# Side-chain swaps in a minibinder for a Kaistella oxidoreductase

The target was an SDR family oxidoreductase from Kaistella.

Target sequence: MVDAFYDLATENSVAVLLSSMMGHDVSPNAEYDKALMNPQESGSFETVSQFVGGSSDVMYNFAKRGVHLLTQKNANKWGHKRARIVSVSPGVIETPMALKAAEEHPERMEMIKKATPLQRNGKPEDIADVVHFLVSDKARFITGTDILVDGGVMLNIKTNKS

Starting binder: GLEEAVEMVKKDFSIFSDVKVSKSEKDPDTRFISFTHKDQKFLMPITETKNPFKGKPDYVFVLRTIDKNGKIIFIISDGYDDIYIIIALIER

In silico complex, binder last:
Amino acid sequence: MVDAFYDLATENSVAVLLSSMMGHDVSPNAEYDKALMNPQESGSFETVSQFVGGSSDVMYNFAKRGVHLLTQKNANKWGHKRARIVSVSPGVIETPMALKAAEEHPERMEMIKKATPLQRNGKPEDIADVVHFLVSDKARFITGTDILVDGGVMLNIKTNKS
Amino acid sequence: GLEEAVEMVKKDFSIFSDVKVSKSEKDPDTRFISFTHKDQKFLMPITETKNPFKGKPDYVFVLRTIDKNGKIIFIISDGYDDIYIIIALIER
Repeated sequence: MVDAFYDLATENSVAVLLSSMMGHDVSPNAEYDKALMNPQESGSFETVSQFVGGSSDVMYNFAKRGVHLLTQKNANKWGHKRARIVSVSPGVIETPMALKAAEEHPERMEMIKKATPLQRNGKPEDIADVVHFLVSDKARFITGTDILVDGGVMLNIKTNKS
Repeated sequence: GLEEAVEMVKKDFSIFSDVKVSKSEKDPDTRFISFTHKDQKFLMPITETKNPFKGKPDYVFVLRTIDKNGKIIFIISDGYDDIYIIIALIER
């Protein structure tokens, strides 16, 4: 996927990959990180599956860490064209689909807001403003990294994990 | 399916001008949505892909455009909910 866009990239081109705060909930580990960087290699799925344990939610988190790792893996190659590749990891964003899903568990959304340092969930505009900055020339020295935009909630999620 | 995903995006993008859907000649699993907003042209390839980690087809949505300085910009997403972030970015 990213390789196809590399062929189209020119000087000053920018790719922004949308990930999720949940990719930060996966600890670095050499074995599954290698598999996530090389998803098409034989055995990569089986390697990741050992750690996931059949949970679709955990698999989602691993896939989002994969976005962070692909961003890192491709930064040098893109930089040789003088192009940038960056990922953005949104926190809980109040989209129409997210608000509809939250109707099933409204107390969970309130709990997340209370755990969030900024005391609110994000809006699409909160992420769009960061992306707008990242594609601008003001971000010209930012590449190969992920920008977490979660109102600070990941700090409290990781801190409170047993 | 792919056609359902394309129709959902087309509906949400109805606020933009000249919204058109076309098929990729090279890849049957890809559709293109082209559109215009404030005289800027945008292309959104939507690709159905098999995700070995999820066990069902995924859809990759890419916003592609060229800014006023000739810089090619790609915004890459694999979640439909990200469409609302993309809309907010375009309106900005």

Every structure and every effect on binding described here was predicted by computation, not measured.

## Trial 1: phenylalanine in place of Tyr80, glutamate in place of Asp81, valine in place of Ile85

This variant's affinity was estimated to be far below that of the incumbent, the best design so far. All the swaps lay in the binder's second helix. Phe80 still touched the target's Met97, and Val85 its Pro124 and Ile127, but Glu81 lost the hydrogen bond to target Thr95. That loss or looser packing by the smaller valine may have contributed.

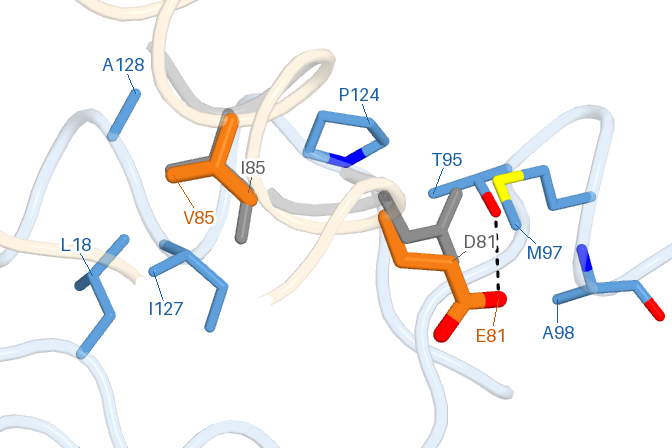
Valine in place of Ile85 and glutamate in place of Asp81 near target Thr95, Pro124 and Ile127, with old side chains gray, new ones orange and target residues blue. In every panel, a dashed line is a polar contact in that particular model; the text goes by what most predictions agree on, which may be fewer bonds.

## Trial 2: arginine in place of Gln40, proline in place of Ile72

Relative to the incumbent, these swaps seemed to leave predicted complex formation unaffected. Binder position 40 had no lasting target contact either way. Position 72, on the binder's fifth strand, held the target's Val14 through a backbone hydrogen bond, which proline preserved, suggesting that the side chain mattered little.

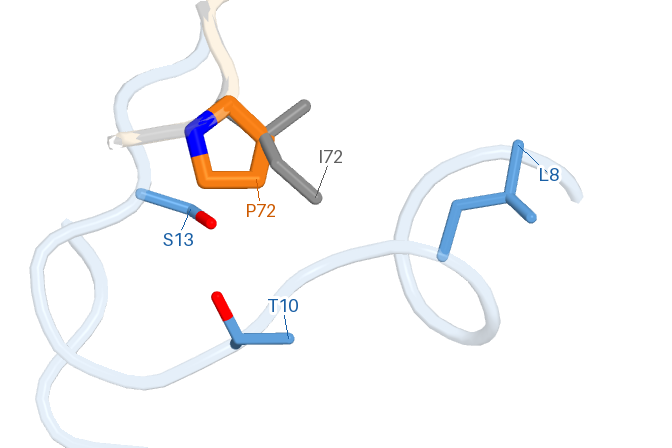
Proline in place of Ile72, with target Leu8, Thr10 and Ser13.

## Trial 3: glutamine in place of Val62, arginine in place of Asp81

The computed binding call was a large loss. Gln62, on the binder's fourth strand, still met target Phe5, but offered that ring a polar partner. Arg81 traded target Thr95 for the backbone of Ser19 and brought positive charge near the target's Lys64. Either mismatch could have been costly.

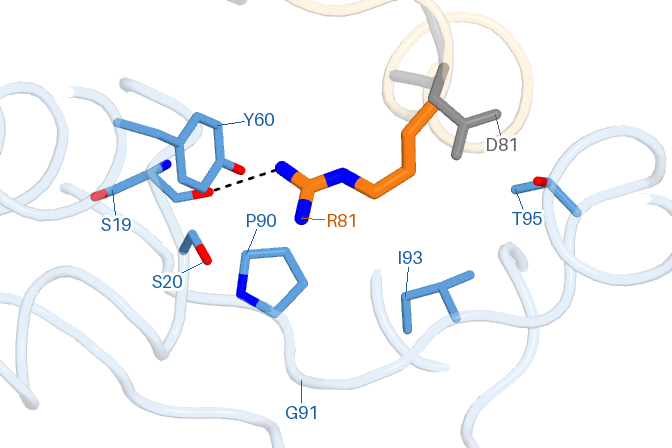
Arginine in place of Asp81, with target Ser19, Tyr60 and Thr95.

## Trial 4: alanine in place of Pro52, glutamate in place of Asp81

The binder bearing these swaps was predicted to engage the target about as tightly as the incumbent. Ala52, in a loop, gave up proline's contact with target Phe45, while Glu81 left target Thr95 for Met97. Neither original contact appeared essential.

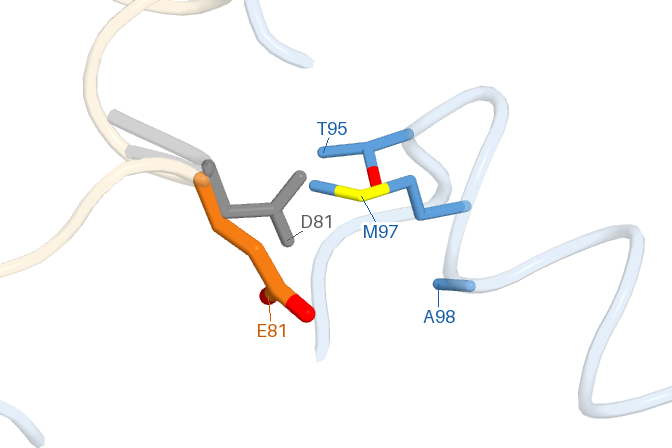
Glutamate in place of Asp81, with target Thr95, Met97 and Ala98.

## Trial 5: arginine in place of Lys71, phenylalanine in place of Ile76, phenylalanine in place of Tyr84

Affinity was estimated to be lower than the incumbent's. On the fifth strand, Arg71 kept the salt bridge to target Asp137, and Phe76 reached further, to target Met1, Val2 and Ala15. However, Phe84 lost tyrosine's contact with target Pro124, and binder Arg92 released target His132. These losses may have outweighed the added packing.

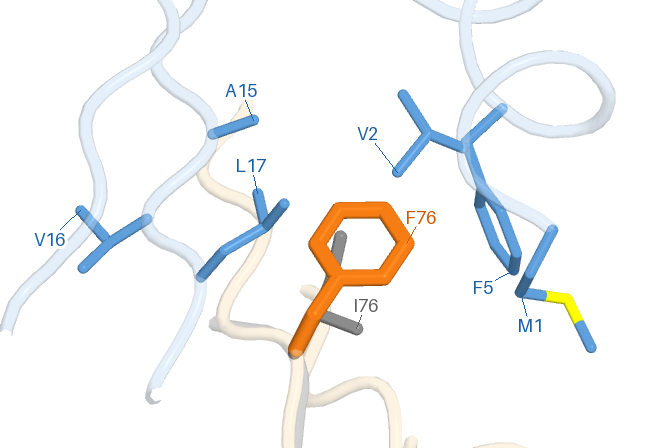
Phenylalanine in place of Ile76, with target Met1, Val2, Phe5 and Leu17.

## Trial 6: serine in place of Arg64, lysine in place of Arg92

Against the incumbent, this pair seemed to strongly disfavor complex formation in the model. Arg64, on the fourth strand, had rested against target Leu8, whereas the short serine only grazed target Phe5. Lys92, at the binder's end, kept the salt bridge to target Asp129 but not the hydrogen bond to His132. Binder Phe74 and Ile76 also lost contacts, hinting at looser strand packing.

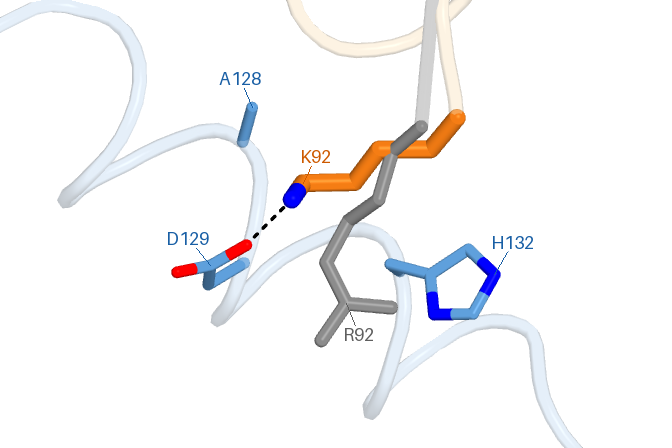
Lysine in place of Arg92, with target Ala128, Asp129 and His132.

## Trial 7: glutamate in place of Asp81, arginine in place of Leu89

The predicted binding call was a gain, and this variant became the incumbent. Glu81 kept the hydrogen bond to target Thr95 and added Met97. Arg89, on the same helix, stayed against target His132 but left Val131, which binder Ile75 picked up. Arginine may have suited the acidic surroundings of target Glu125 and Asp129, although it formed no salt bridge here and was not tested alone.

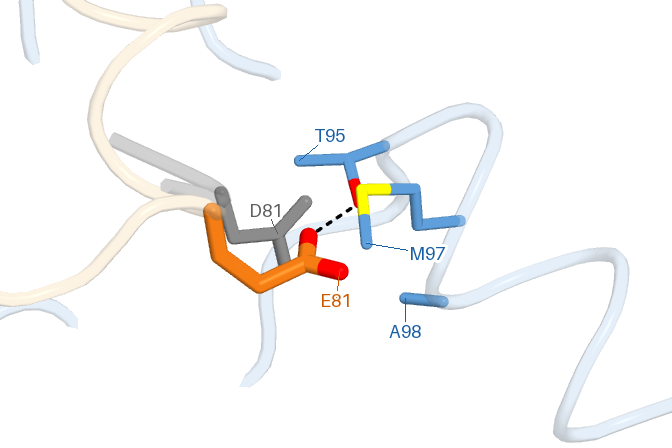
Glutamate in place of Asp81, with target Thr95, Met97 and Ala98.

## Trial 8: leucine in place of Arg64, tyrosine in place of Ala88

This binder was expected to engage the target much less tightly than the incumbent. Leu64 lost arginine's contact with target Leu8. Ala88 had sat against target Pro124 and Glu125, but tyrosine found no steady partner. Its ring may have been too bulky for that close approach of the helix.

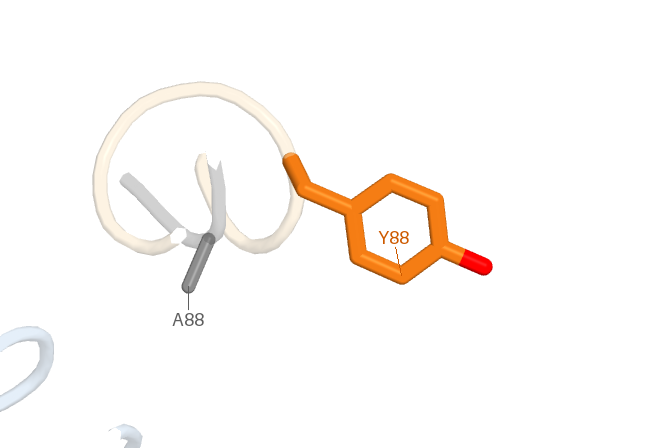
Tyrosine in place of Ala88, with the old binder laid onto the new pose and no target residue near enough to draw.

## Trial 9: tyrosine in place of Phe53, glutamate in place of Lys71, alanine in place of Phe74

The estimated affinity fell far below the incumbent's. Phe74, on the fifth strand, had nestled among target Phe5, Leu8, Ala9, Ala15 and Trp78; alanine kept the backbone pairing but packed only against Phe5. Glu71 forfeited the salt bridge to target Asp137, and Tyr53 covered less of the hydrophobic patch around target Phe45 and Met59. Each was a plausible liability.

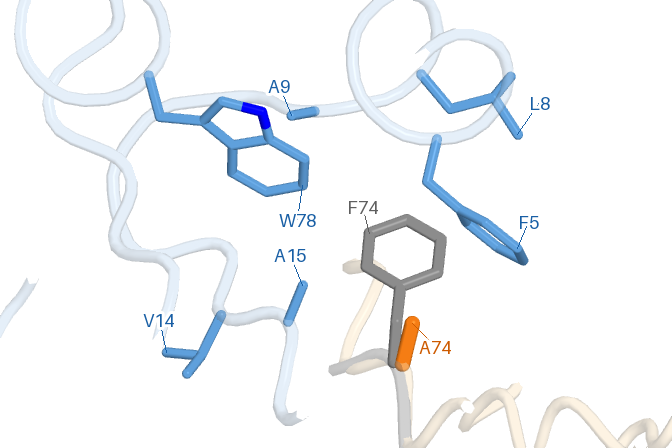
Alanine in place of Phe74, with target Phe5, Leu8, Ala15 and Trp78.

## Trial 10: lysine in place of Ile72, phenylalanine in place of Ile76

These swaps seemed to leave modelled complex formation much as in the incumbent, although the pose shifted. Lys72 hydrogen-bonded to the backbone of target Leu8, replacing a bond to Ser13, and Phe76 added target Met1 and Val2. Both retained their strand pairing, and the extra contacts brought no evident benefit.

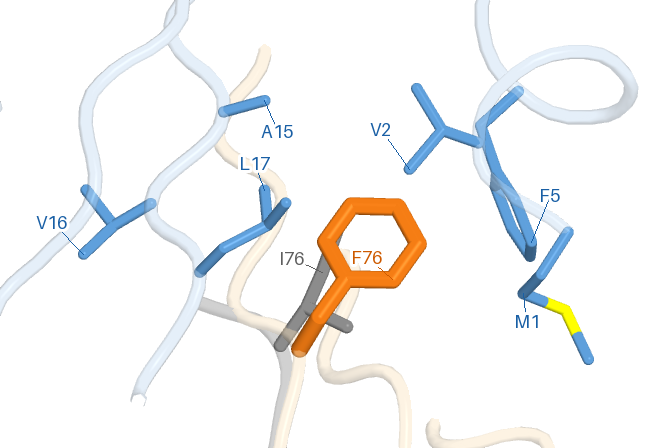
Phenylalanine in place of Ile76, with target Met1, Val2, Phe5 and Leu17.

## Trial 11: asparagine in place of Arg64, arginine in place of Ile75

The computed call on binding was a large loss, and the binder could not be placed reliably, leaving its new contacts unknown. Ile75, on the fifth strand, had lain against target Leu18 and Val131, where burying a charge would probably be expensive. Replacing Arg64, the partner of target Leu8, may also have hurt.

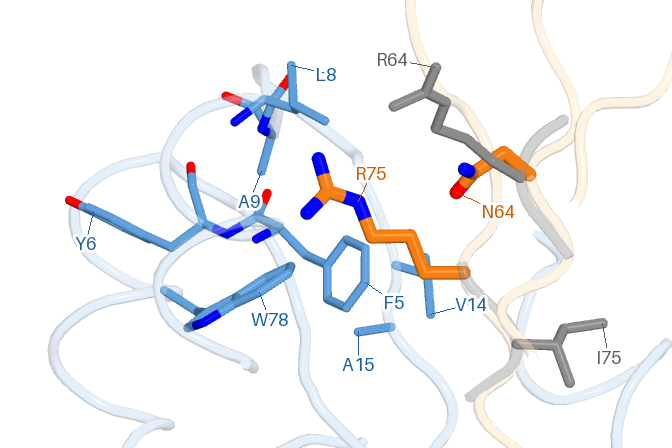
Arginine in place of Ile75 and asparagine in place of Arg64, laid onto the earlier design's pose, with target Phe5, Leu8 and Val14.

## Trial 12: tyrosine in place of Phe74, leucine in place of Ile75, lysine in place of Arg92

The binder carrying these swaps was predicted to hold the target less tightly than the incumbent. Tyr74 lost target Ala9 and Trp78, perhaps because its hydroxyl fitted that hydrophobic site poorly. Leu75 kept isoleucine's partners and added target Val16, while Lys92 preserved the salt bridge to target Asp129.

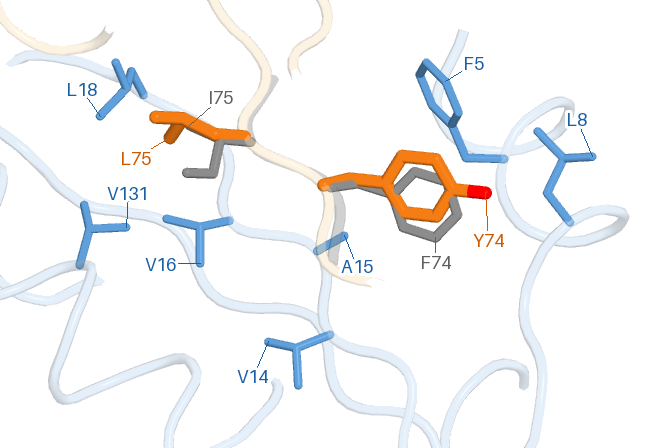
Tyrosine in place of Phe74 and leucine in place of Ile75, with target Phe5, Leu8, Leu18 and Val131.

## Trial 13: tyrosine in place of Arg64, phenylalanine in place of Ile85

This variant's affinity was estimated to be much lower than the incumbent's. Tyr64 merely brushed target Leu8. Phe85 extended beyond target Pro124 and Ile127 to Pro90, Ile93 and Thr95, while binder Glu81 lost its hydrogen bond to Thr95. The larger ring may have crowded its neighbor.

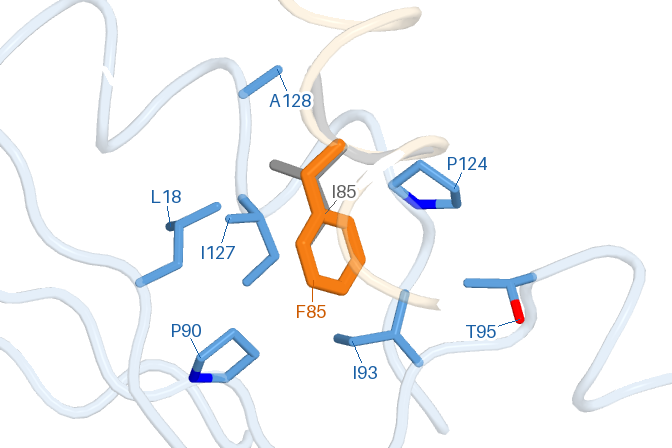
Phenylalanine in place of Ile85, with target Pro90, Ile93, Thr95, Pro124 and Ile127.

## Trial 14: leucine in place of Phe53, leucine in place of Val62, phenylalanine in place of Arg92

Compared with the incumbent, these swaps were predicted to strongly disfavor complex formation. The smaller Leu53 kept target Phe45, Val48 and Met59 but lost Leu36, Pro39 and Ser44. Leu62 still touched target Phe5, and Phe92 exchanged the salt bridge to target Asp129 for packing against Val135. Reduced loop coverage and the missing charge both offered explanations.

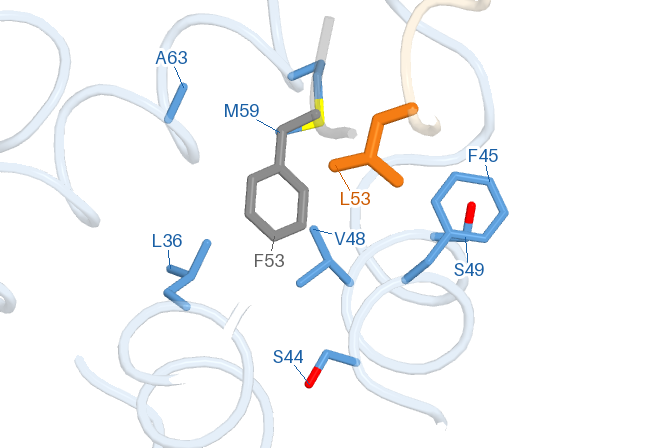
Leucine in place of Phe53, with target Leu36, Phe45, Val48 and Met59.

## Trial 15: asparagine in place of His37, arginine in place of Lys71, lysine in place of Ile72

The modelled binding call was essentially no change. Binder position 37, on the second strand, had no consistent target contact before or after. Arg71 maintained the salt bridge to target Asp137, and Lys72 again reached the backbone of target Leu8. Either basic residue apparently served at position 71.

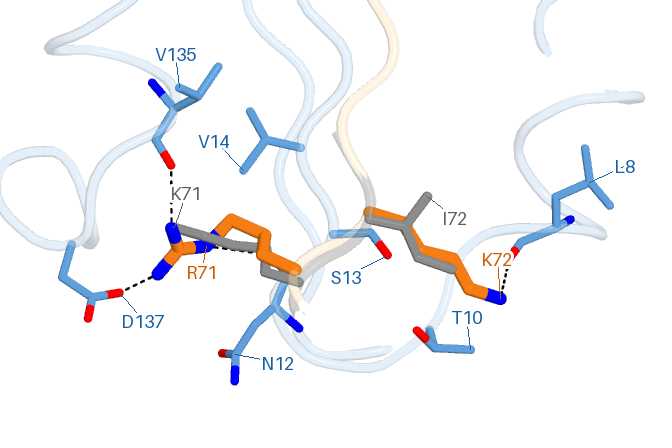
Arginine in place of Lys71 and lysine in place of Ile72, with target Leu8, Asn12 and Asp137.

## Trial 16: isoleucine in place of Phe53, leucine in place of Arg64, leucine in place of Phe74

This binder was predicted to engage the target far less tightly than the incumbent, and its pose shifted. Ile53 retained only target Phe45 and Met59, Leu64 lost its hold on the target, and Leu74 lost target Leu8, Ala9 and Trp78. Smaller aliphatic groups seemed unable to fill the space the rings had occupied.

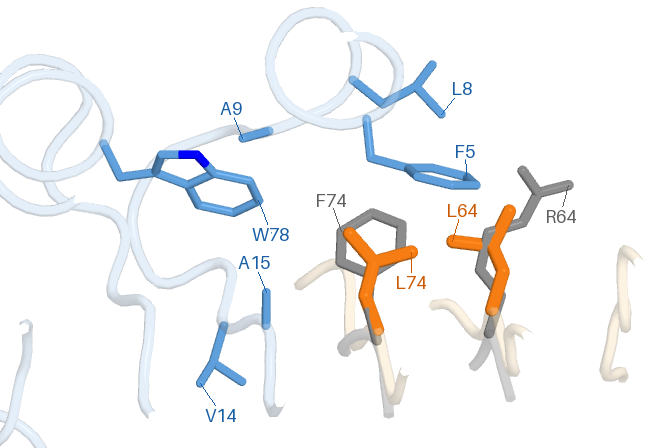
Leucine in place of both Phe74 and Arg64, with target Phe5, Leu8, Ala9 and Trp78.

## Trial 17: lysine in place of Ile72, aspartate in place of Glu81, leucine in place of Asp82

The estimated affinity exceeded the incumbent's, so this variant took over. Lys72 bonded to the backbone of target Leu8, and the restored Asp81 only skimmed target Thr95. Asp82, in the second helix, had placed a charge against target Leu18; leucine kept that contact and added Ile127. The pose shifted, moving binder Phe53 toward target Val52, Gly54 and Ser56. Since Lys72 had appeared in neutral variants, the better hydrophobic match at 82 was the likeliest explanation, though it was not isolated.

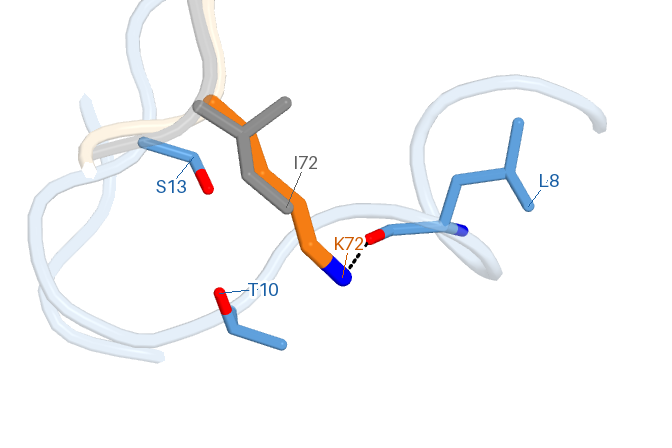
Lysine in place of Ile72, with target Leu8, Thr10 and Ser13.

## Trial 18: leucine in place of Lys54, arginine in place of Lys71, phenylalanine in place of Ile76

Relative to the new incumbent, these swaps seemed to strongly disfavor the modelled complex. In the loop, Leu54 left target Ser56 for Ala63, and binder Phe53 moved back toward target Leu36 and Pro39. Arg71 kept target Asp137, and Phe76 added target Val2 and Phe5. Both had been tolerated in some earlier combinations, casting suspicion on the loop, but the contacts did not clearly explain so large a drop.

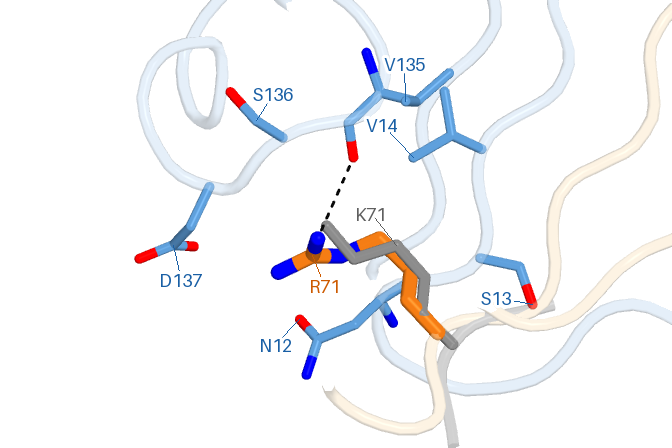
Arginine in place of Lys71, with target Asn12, Val135 and Asp137.

## The final design

The best design came from trial 17 and was predicted to bind far better than the start, with a confidently modelled interface. It carried lysine in place of Ile72, leucine in place of Asp82 and arginine in place of Leu89, which now formed a salt bridge with target Asp129.

Final binder: GLEEAVEMVKKDFSIFSDVKVSKSEKDPDTRFISFTHKDQKFLMPITETKNPFKGKPDYVFVLRTIDKNGKKIFIISDGYDLIYIIIARIER

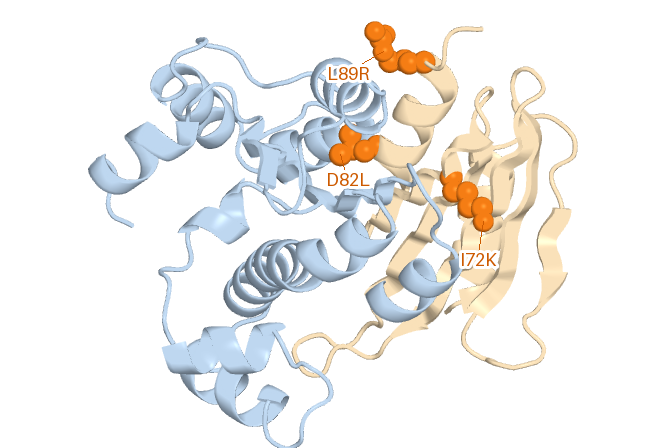
The whole final complex, with the target pale blue, the binder pale orange and side chains that differ from the start as orange spheres.

## What this target wants from a binder

The predictions favored a binder strand, through positions 72, 74 and 76, pairing with the backbone of target Val14, Val16 and Leu18. Along it, they preferred phenylalanine at 74 for the site around target Phe5 and Trp78, isoleucine at 75 against target Leu18, and a basic residue at 71 for target Asp137. Position 72 was permissive, and enlarging Ile76 brought no predicted gain.

On the binder's helix, the models favored leucine at 82 and isoleucine at 85 for the patch around target Leu18, Pro124 and Ile127, alanine at 88, and arginine at 89 near target Asp129. Elsewhere, they preferred Phe53 against target Phe45 and Met59, and Val62 against target Phe5.

Because swaps always came in groups, the cautions are inferences. The predictions argued against shrinking or hydroxylating Phe53 and Phe74, putting charge on the hydrophobic patches, placing arginine at 81, and adding bulk at 85 or 88. Every variant replacing binder Arg64 or Arg92 was also predicted to bind worse, although neither made a steady contact in the final complex.